# Fitting a nanobody to a helical surface of a sugar transport protein

The target is subunit IIA of the PTS lactose/cellobiose transporter from Anaerococcus: MNNLEEICMQLITFAGSAKSSYIEAMTQARYGELDRARDLISKGKDAYSKCHEIHQQMFTENFNLDESMKTILLVHAEDQMMASETICILAEEIIKSYERIINLENKGES

The starting binder is a nanobody: QVQLQESGGGLVQAGGSLRLSCAASGSIFEFEGMGWYRQAPGKQREFVAISYLGRLVYAGSVKGRFTISRDNAKNTVYLQMNSLEPEDTAVYYCNVLVRGLAYWGQGTQVTVSA

Here is the predicted structure of the unmutated complex.
Amino acid sequence: MNNLEEICMQLITFAGSAKSSYIEAMTQARYGELDRARDLISKGKDAYSKCHEIHQQMFTENFNLDESMKTILLVHAEDQMMASETICILAEEIIKSYERIINLENKGES
Amino acid sequence: QVQLQESGGGLVQAGGSLRLSCAASGSIFEFEGMGWYRQAPGKQREFVAISYLGRLVYAGSVKGRFTISRDNAKNTVYLQMNSLEPEDTAVYYCNVLVRGLAYWGQGTQVTVSA
């Protein structure tokens, strides 16, 4: 039987895995490795889908939220999921920006 | 960047014990969490235990049999696994959390024979 703490740790962990992949994607794009960057975005989205699955379990279960530490951990899990989704959006825009920069640099070589 | 070195896996008879270790390096920031997941053949990776911000959290299936501990001076997390059952057979992955990012080890095989 999953308890709320176990669920929250899984949300935090898989949101963290997604964020790690998205941040590495932006690093790879900065070094011109655009295909690798896009693969890392896909890997991050796979990790985030695990968060989504686990998160939906919370809406089908009746948890007791009167313990302050469990409430704090739940709020933290939710903010990490939101942060991961936000970083994905930004990482995709950063990759598009580096693609334009690389294209401009290539046009400057002739 | 974050580098993880797992050890302690192996073959053990049912009812036996193993102790896993995972040493983390490559971060100047404190590790918020250090813990373990496992993956049996044909199954999804599942939570085992974590030490996170001073709390110890265990999966229900291992509570009372497994004990997580860490040595902050060495940035090392340990998993003491007692009363092992064949169902505990899996690749055990070290997991660390630092600044909201998660990093994973390569895994160490644990095999529990009947």
């Amino acid at each position: 039987m999953n308890n709320l703490e176990e669920i929250c740790m899984q949300l935090i962990t898989f949101a963290g895995s997604a964020k790690s992949s998205y941040i590495e994607a932006m690093t790879q794009a900065r070094y011109g490795e655009l295909d690798r960057a896009r693969d890392l975005i896909s890997k991050g989205k796979d990790a985030y889908s695990k968060c989504h699955e686990i998160h939906q379990q919370m809406f089908t279960e009746n948890f007791n939220l009167d313990e302050s530490m469990k409430t704090i951990l739940l709020v933290h899990a939710e903010d990490q999921m939101m942060a991961s989704e936000t970083i994905c959006i930004l990482a995709e825009e950063i990759i598009k920006s580096y693609e334009r920069i690389i294209n401009l640099e290539n046009k400057g070589e002739s | 960047q974050v580098q993880l070195q797992e050890s302690g896996g192996g073959l053990v008879q049912a009812g036996g014990s193993l102790r896993l270790s995972c040493a983390a390096s490559g971060s100047i920031f404190e590790f918020e969490g250090m813990g373990w997941y496992r993956q049996a053949p044909g199954k999804q990776r599942e939570f085992v235990a974590i030490s996170y911000l001073g709390r110890l959290v265990y999966a229900g299936s291992v509570k009372g049999r497994f004990t997580i501990s860490r040595d902050n001076a060495k940035n090392t997390v340990y998993l003491q696994m007692n009363s092992l059952e064949p169902e505990d057979t899996a690749v055990y992955y070290c997991n660390v959390l630092v600044r909201g990012l998660a990093y994973w080890g390569q895994g160490t095989q644990v095999t529990v024979s009947a």

The site is helical. The binder's CDR2 loop meets the target's acidic E5 and hydrophobic M9, I12 and L73. CDR3 lies across target G16, S17, K19, S20 and I23, while framework residues cover target E6, Q10, T13 and F14. Numbering is sequential along each chain and follows no antibody scheme.

Every structure and outcome here is a computed prediction, unconfirmed by experiment. All substitutions are in the binder, and each variant is compared with the reference, the best design so far.

## CDR2 and the contact with target G16

Problem: A59, in CDR2, only grazes target E6. Is this binder improved by A59K?

Solution: It appears not; predicted binding hardly changes, and the reference stays. Binder G60 gains a backbone hydrogen bond to target E6, but the lysine itself forms no salt bridge.

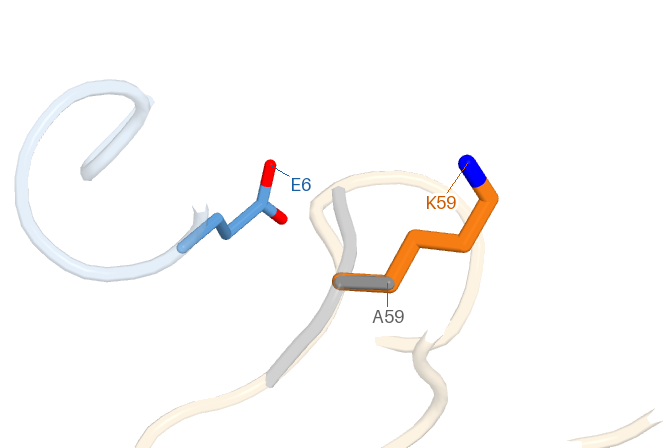
A59K beside target E6, with the old side chain gray, the new one orange and the target residue blue. Each close-up shows one of several predicted models, with close polar atoms joined by dashes; the text follows the consensus of the predictions, so the two can differ.

Problem: I28, in CDR1, has no steady target contact. Binder A102 rests against target G16 and S17, its backbone hydrogen bonding to G16 and S20. What would you expect I28D with A102D to do to binding?

Solution: Probably weaken it greatly. The binder can no longer be placed reliably. Burying a charge against the helix is a plausible cause, though neither substitution is isolated.

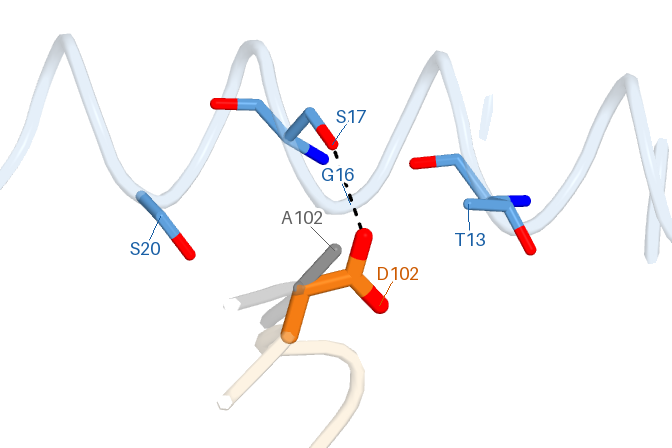
A102D with target T13, G16, S17 and S20.

Problem: A102E alone replaces that same alanine over target G16. Is this variant predicted to be stronger or weaker than the reference?

Solution: Weaker, by prediction, with an uncertain pose. Target G16 has no side chain, which probably lets the loop approach too closely to accommodate glutamate.

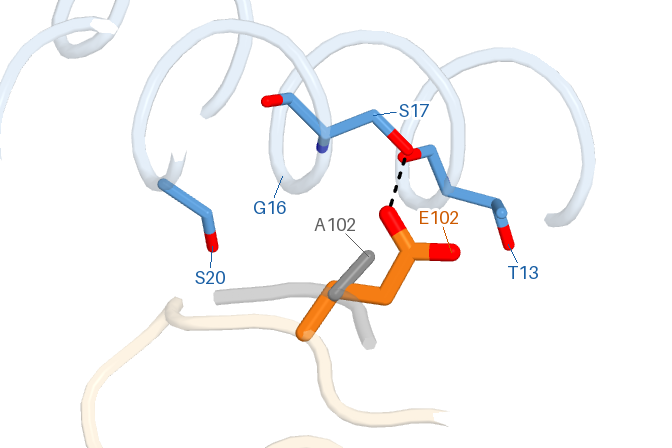
A102E with target T13, G16, S17 and S20.

Problem: Y52, in CDR2, contacts target M9, I12 and L73 and hydrogen bonds to H76. Is the binder improved by Y52W together with A102H, over target G16?

Solution: It appears not; predicted binding worsens sharply, and no dependable pose emerges. Both side chains grow, so either could crowd the interface.

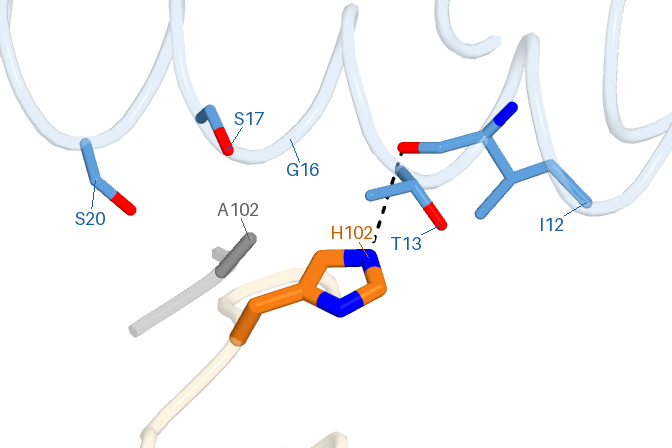
A102H with target I12, T13, G16, S17 and S20.

Problem: I50, in CDR2, leans on target M9. What would you expect I50T to do to binding, if anything?

Solution: Probably nothing, so the starting design remains the reference. Threonine still meets target M9, and binder F47 now does too, perhaps compensating for the smaller side chain.

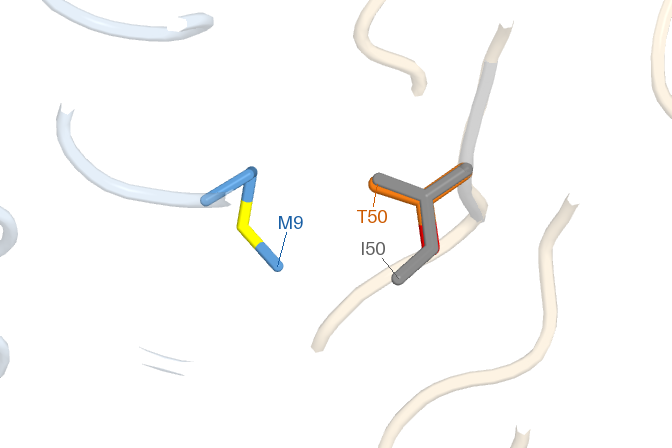
I50T beside target M9.

## The surface around target H76 and K19

Problem: Binder Y52 spans target M9, I12, L73 and H76, while G100, in CDR3, makes a backbone hydrogen bond to target K19. Is the Y52E, G100E variant expected to be stronger or weaker?

Solution: Stronger, as modelled, and it becomes the reference. Binder E52 keeps only target M9, while binder V57 gains target E6. Binder E100 retains the backbone bond, hydrogen bonds to target H76 and lies against Q80. That added reach may outweigh the lost tyrosine contacts, although the substitutions are not separated.

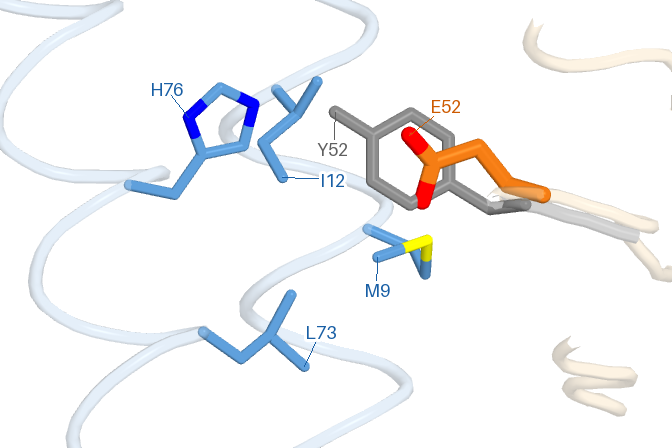
Y52E with target M9, I12, L73 and H76.

Problem: Binder A102 sits on target G16 and S17, and its CDR3 neighbor Y103 brushes target S20. Is the binder improved by A102L with Y103V?

Solution: It appears not; computed binding is far worse and the placement unreliable. If position 102 is responsible, uncharged leucine suggests that bulk alone causes trouble there.

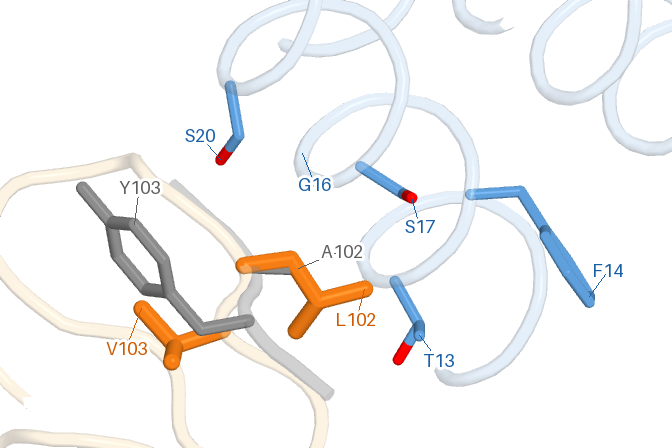
A102L and Y103V, laid onto the earlier design's pose, with target T13, F14, G16, S17 and S20.

Problem: L101, in CDR3, contacts target K19 and I23, while binder Y103 skims target S20. What would you expect from L101I with Y103D?

Solution: Probably no real change, and neither is kept. Binder I101 meets target S20 and I23. Binder D103 hydrogen bonds to that serine, but binder A102 loses its backbone bond to it, so gains and losses may cancel.

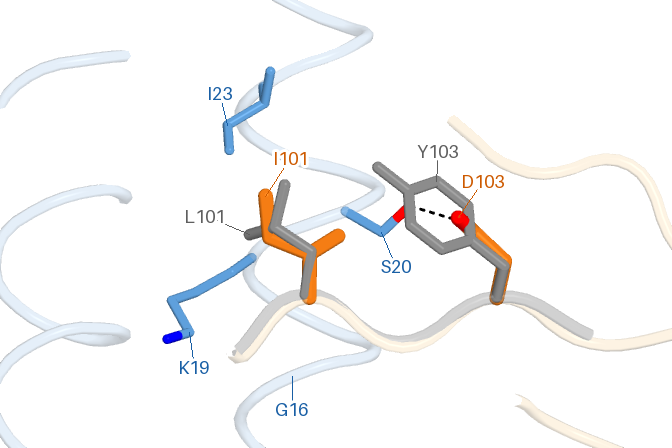
L101I and Y103D with target G16, K19, S20 and I23.

Problem: Binder I50 touches target M9, and binder L101 touches target K19 and I23. Is the I50Y, L101V variant predicted to be stronger or weaker?

Solution: Much weaker, by prediction, with no trustworthy pose. Tyrosine may be too large beside target M9, or valine too short to cover target I23.

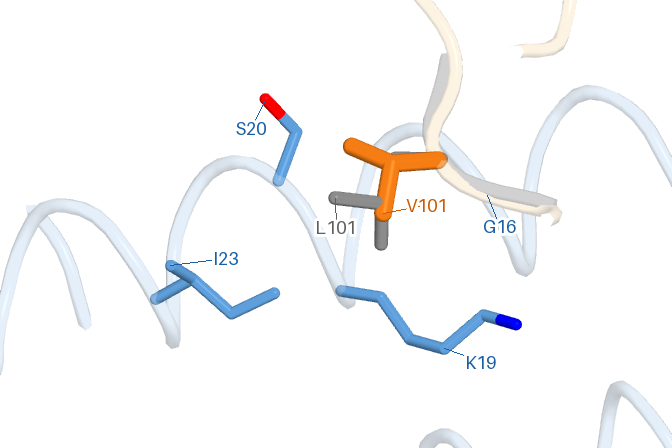
L101V with target G16, K19, S20 and I23.

Problem: Binder E100 engages target K19, H76 and Q80, and binder L101 covers target K19 and I23. Is the binder improved by E100L with L101N?

Solution: It appears not; predicted binding falls steeply, and the pose is uncertain. The polarity seems mismatched, since leucine's side chain cannot hydrogen bond to histidine and asparagine is a poor partner for isoleucine.

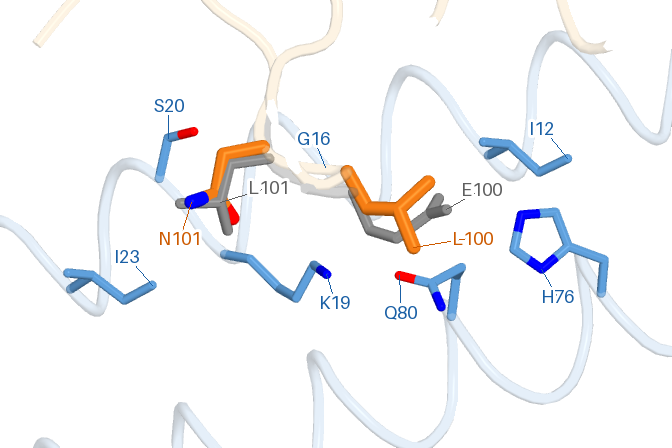
E100L and L101N with target residues including K19, I23, H76 and Q80.

## The base of CDR3 and the flank of CDR2

Problem: N95, at the base of CDR3, makes only glancing contact with target T13. What would you expect N95T to do to binding?

Solution: Probably strengthen it, and this variant becomes the reference. Threonine's own contact remains marginal. Binder Y37 gains target Q10 and binder L101 gains target S20, while binder R55 loses its salt bridge to target E5. The benefit may be indirect, through how the binder settles.

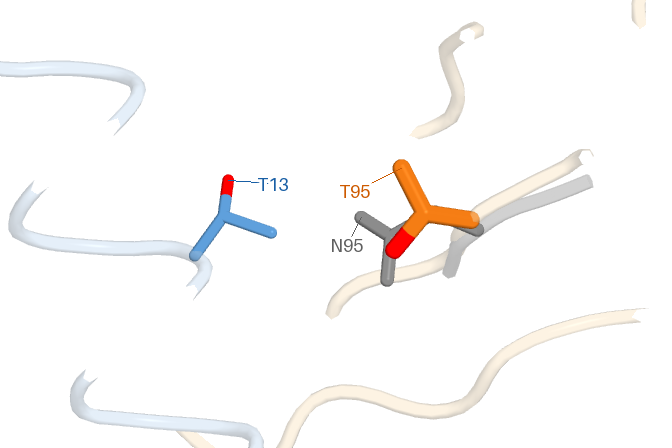
N95T beside target T13.

Problem: In CDR2, L53 has no lasting target contact and A59 grazes target E6. Is the L53P, A59K variant expected to be stronger or weaker?

Solution: Stronger, as modelled, and both carry forward. Neither residue gains a contact, but binder R55 recovers its salt bridge to target E5, while binder L101 leaves target S20. Because A59K alone is neutral in the starting design, proline may be shaping the loop, though no variant isolates it.

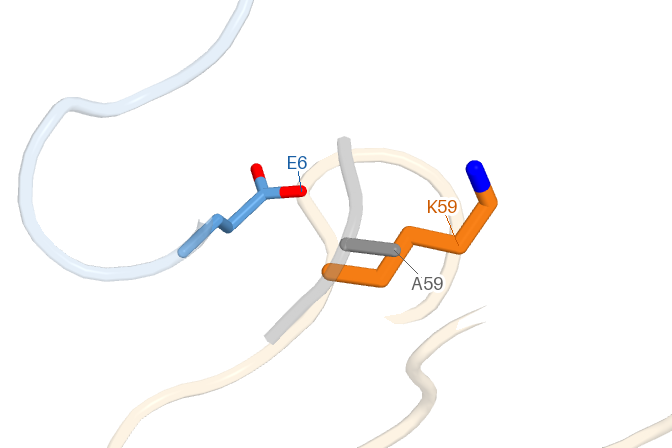
A59K beside target E6.

## From CDR3 to the acidic patch

Problem: In CDR3, L97 rests on target I12, and L101 on target K19 and I23. Is the binder improved by L97K with L101F?

Solution: It appears not; predicted binding worsens greatly. Phenylalanine keeps the old partners, but lysine only brushes target I12 and H76. Binder E100 loses its hydrogen bond to target H76, and binder F47 and R55 lose target M9 and L73, respectively. A charge in a hydrophobic spot is the likelier culprit.

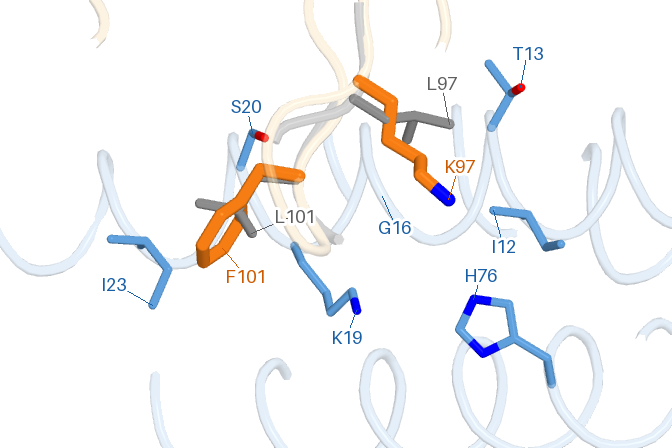
L97K and L101F with target residues including I12, K19, I23 and H76.

Problem: Binder Y103 hardly reaches target S20. What would you expect Y103F to do to binding, if anything?

Solution: Probably nothing, and tyrosine stays. Phenylalanine settles against target S20, but neither that contact nor the missing hydroxyl seems to matter much.

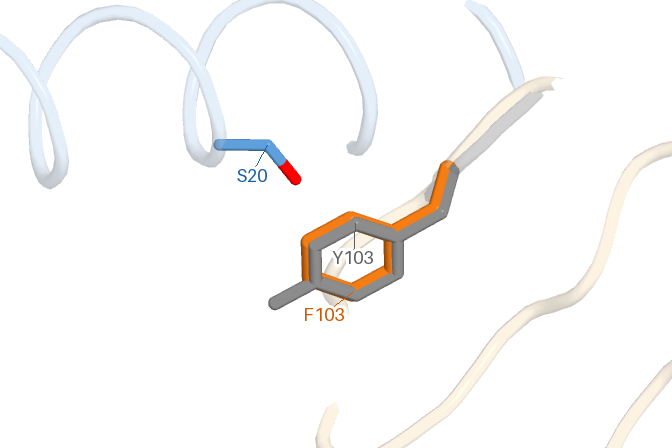
Y103F beside target S20.

Problem: Y58, in CDR2, lightly touches target E6, and binder L97 contacts target I12. Is the Y58Q, L97V variant predicted to be stronger or weaker?

Solution: Far weaker, by prediction. Valine keeps target I12, while glutamine has no steady partner. Binder I50, E52 and E100 gain interactions with target E6, E5 and Q80, respectively, but framework Y37 loses target Q10 and T13, hydrogen bond included. The binder may have shifted at the framework's expense.

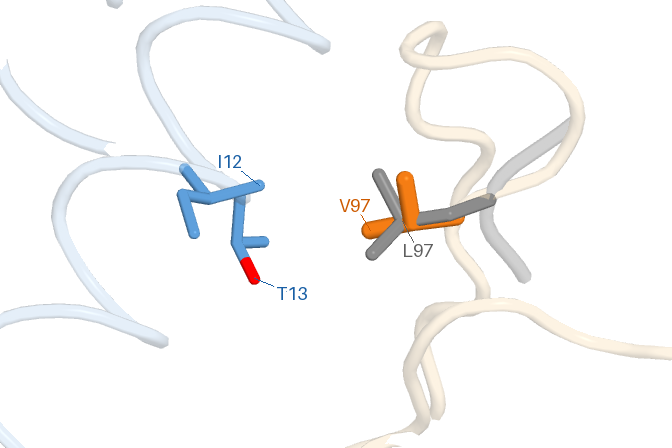
L97V with target I12 and T13.

Problem: Binder E100 reaches target K19, H76 and Q80, while binder Y103 skims target S20. Is the binder improved by E100A with Y103R?

Solution: It appears not; computed binding is much worse. Alanine keeps only the backbone bond to target K19, and arginine finds no steady contact. Losing glutamate's side chain is a likely cause, though arginine may contribute.

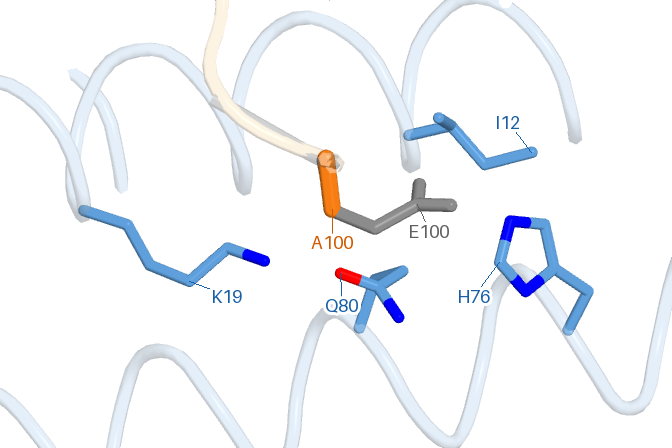
E100A with target I12, K19, H76 and Q80.

Problem: In CDR2, R55 forms a salt bridge with target E5 and touches target L73, while K59 grazes target E6. What would you expect R55Y with K59F to do to binding?

Solution: Probably weaken it, so the reference stands. Binder Y55 has no steady contact, and F59 remains peripheral. Binder Y58 moves onto target E5, M9 and L73, while binder E52 and V57 lose target M9, and V57 also loses target E5. Removing positive charge beside the acidic patch plausibly explains the decline.

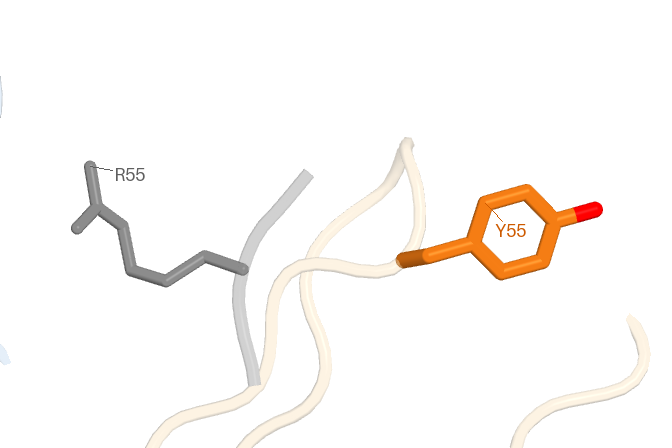
R55Y, with the old binder laid onto the new pose and no target residue close enough to draw.

## The whole interface

The best design carries Y52E, L53P, A59K, N95T and G100E. Its interface is modelled with confidence, and it is predicted to bind far better than the start.

Its sequence is: QVQLQESGGGLVQAGGSLRLSCAASGSIFEFEGMGWYRQAPGKQREFVAISEPGRLVYKGSVKGRFTISRDNAKNTVYLQMNSLEPEDTAVYYCTVLVRELAYWGQGTQVTVSA

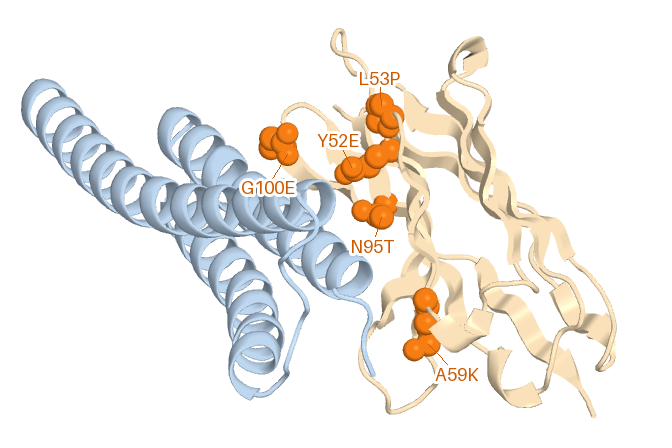
The final complex, with the target pale blue, the binder pale orange and side chains that differ from the start as orange spheres.

What does this target want? The predictions favor a small residue at binder position 102, where alanine lets the backbone hydrogen bond to target G16 and S20. Nearby, they favor glutamate at 100 reaching target H76 and Q80, leucine at 97 against target I12, and leucine or perhaps isoleucine at 101 against target I23. Binder position 103 seems more forgiving.

In CDR2, they favor modest bulk at 50 and valine at 57 over target M9, with arginine at 55 facing target E5. Binder T95 appears to help indirectly, while E52, P53 and K59 belong to favorable pairs without individual credit. The framework aromatics Y37, F47 and W104 cover the helix from target E6 to S17, though none is varied here.

The predictions argue against bulk or charge at 102. Less directly, because the substitutions come in pairs, they also discourage a large ring at 50, polar side chains at 97 or 101, and giving up binder R55, Y58 or E100.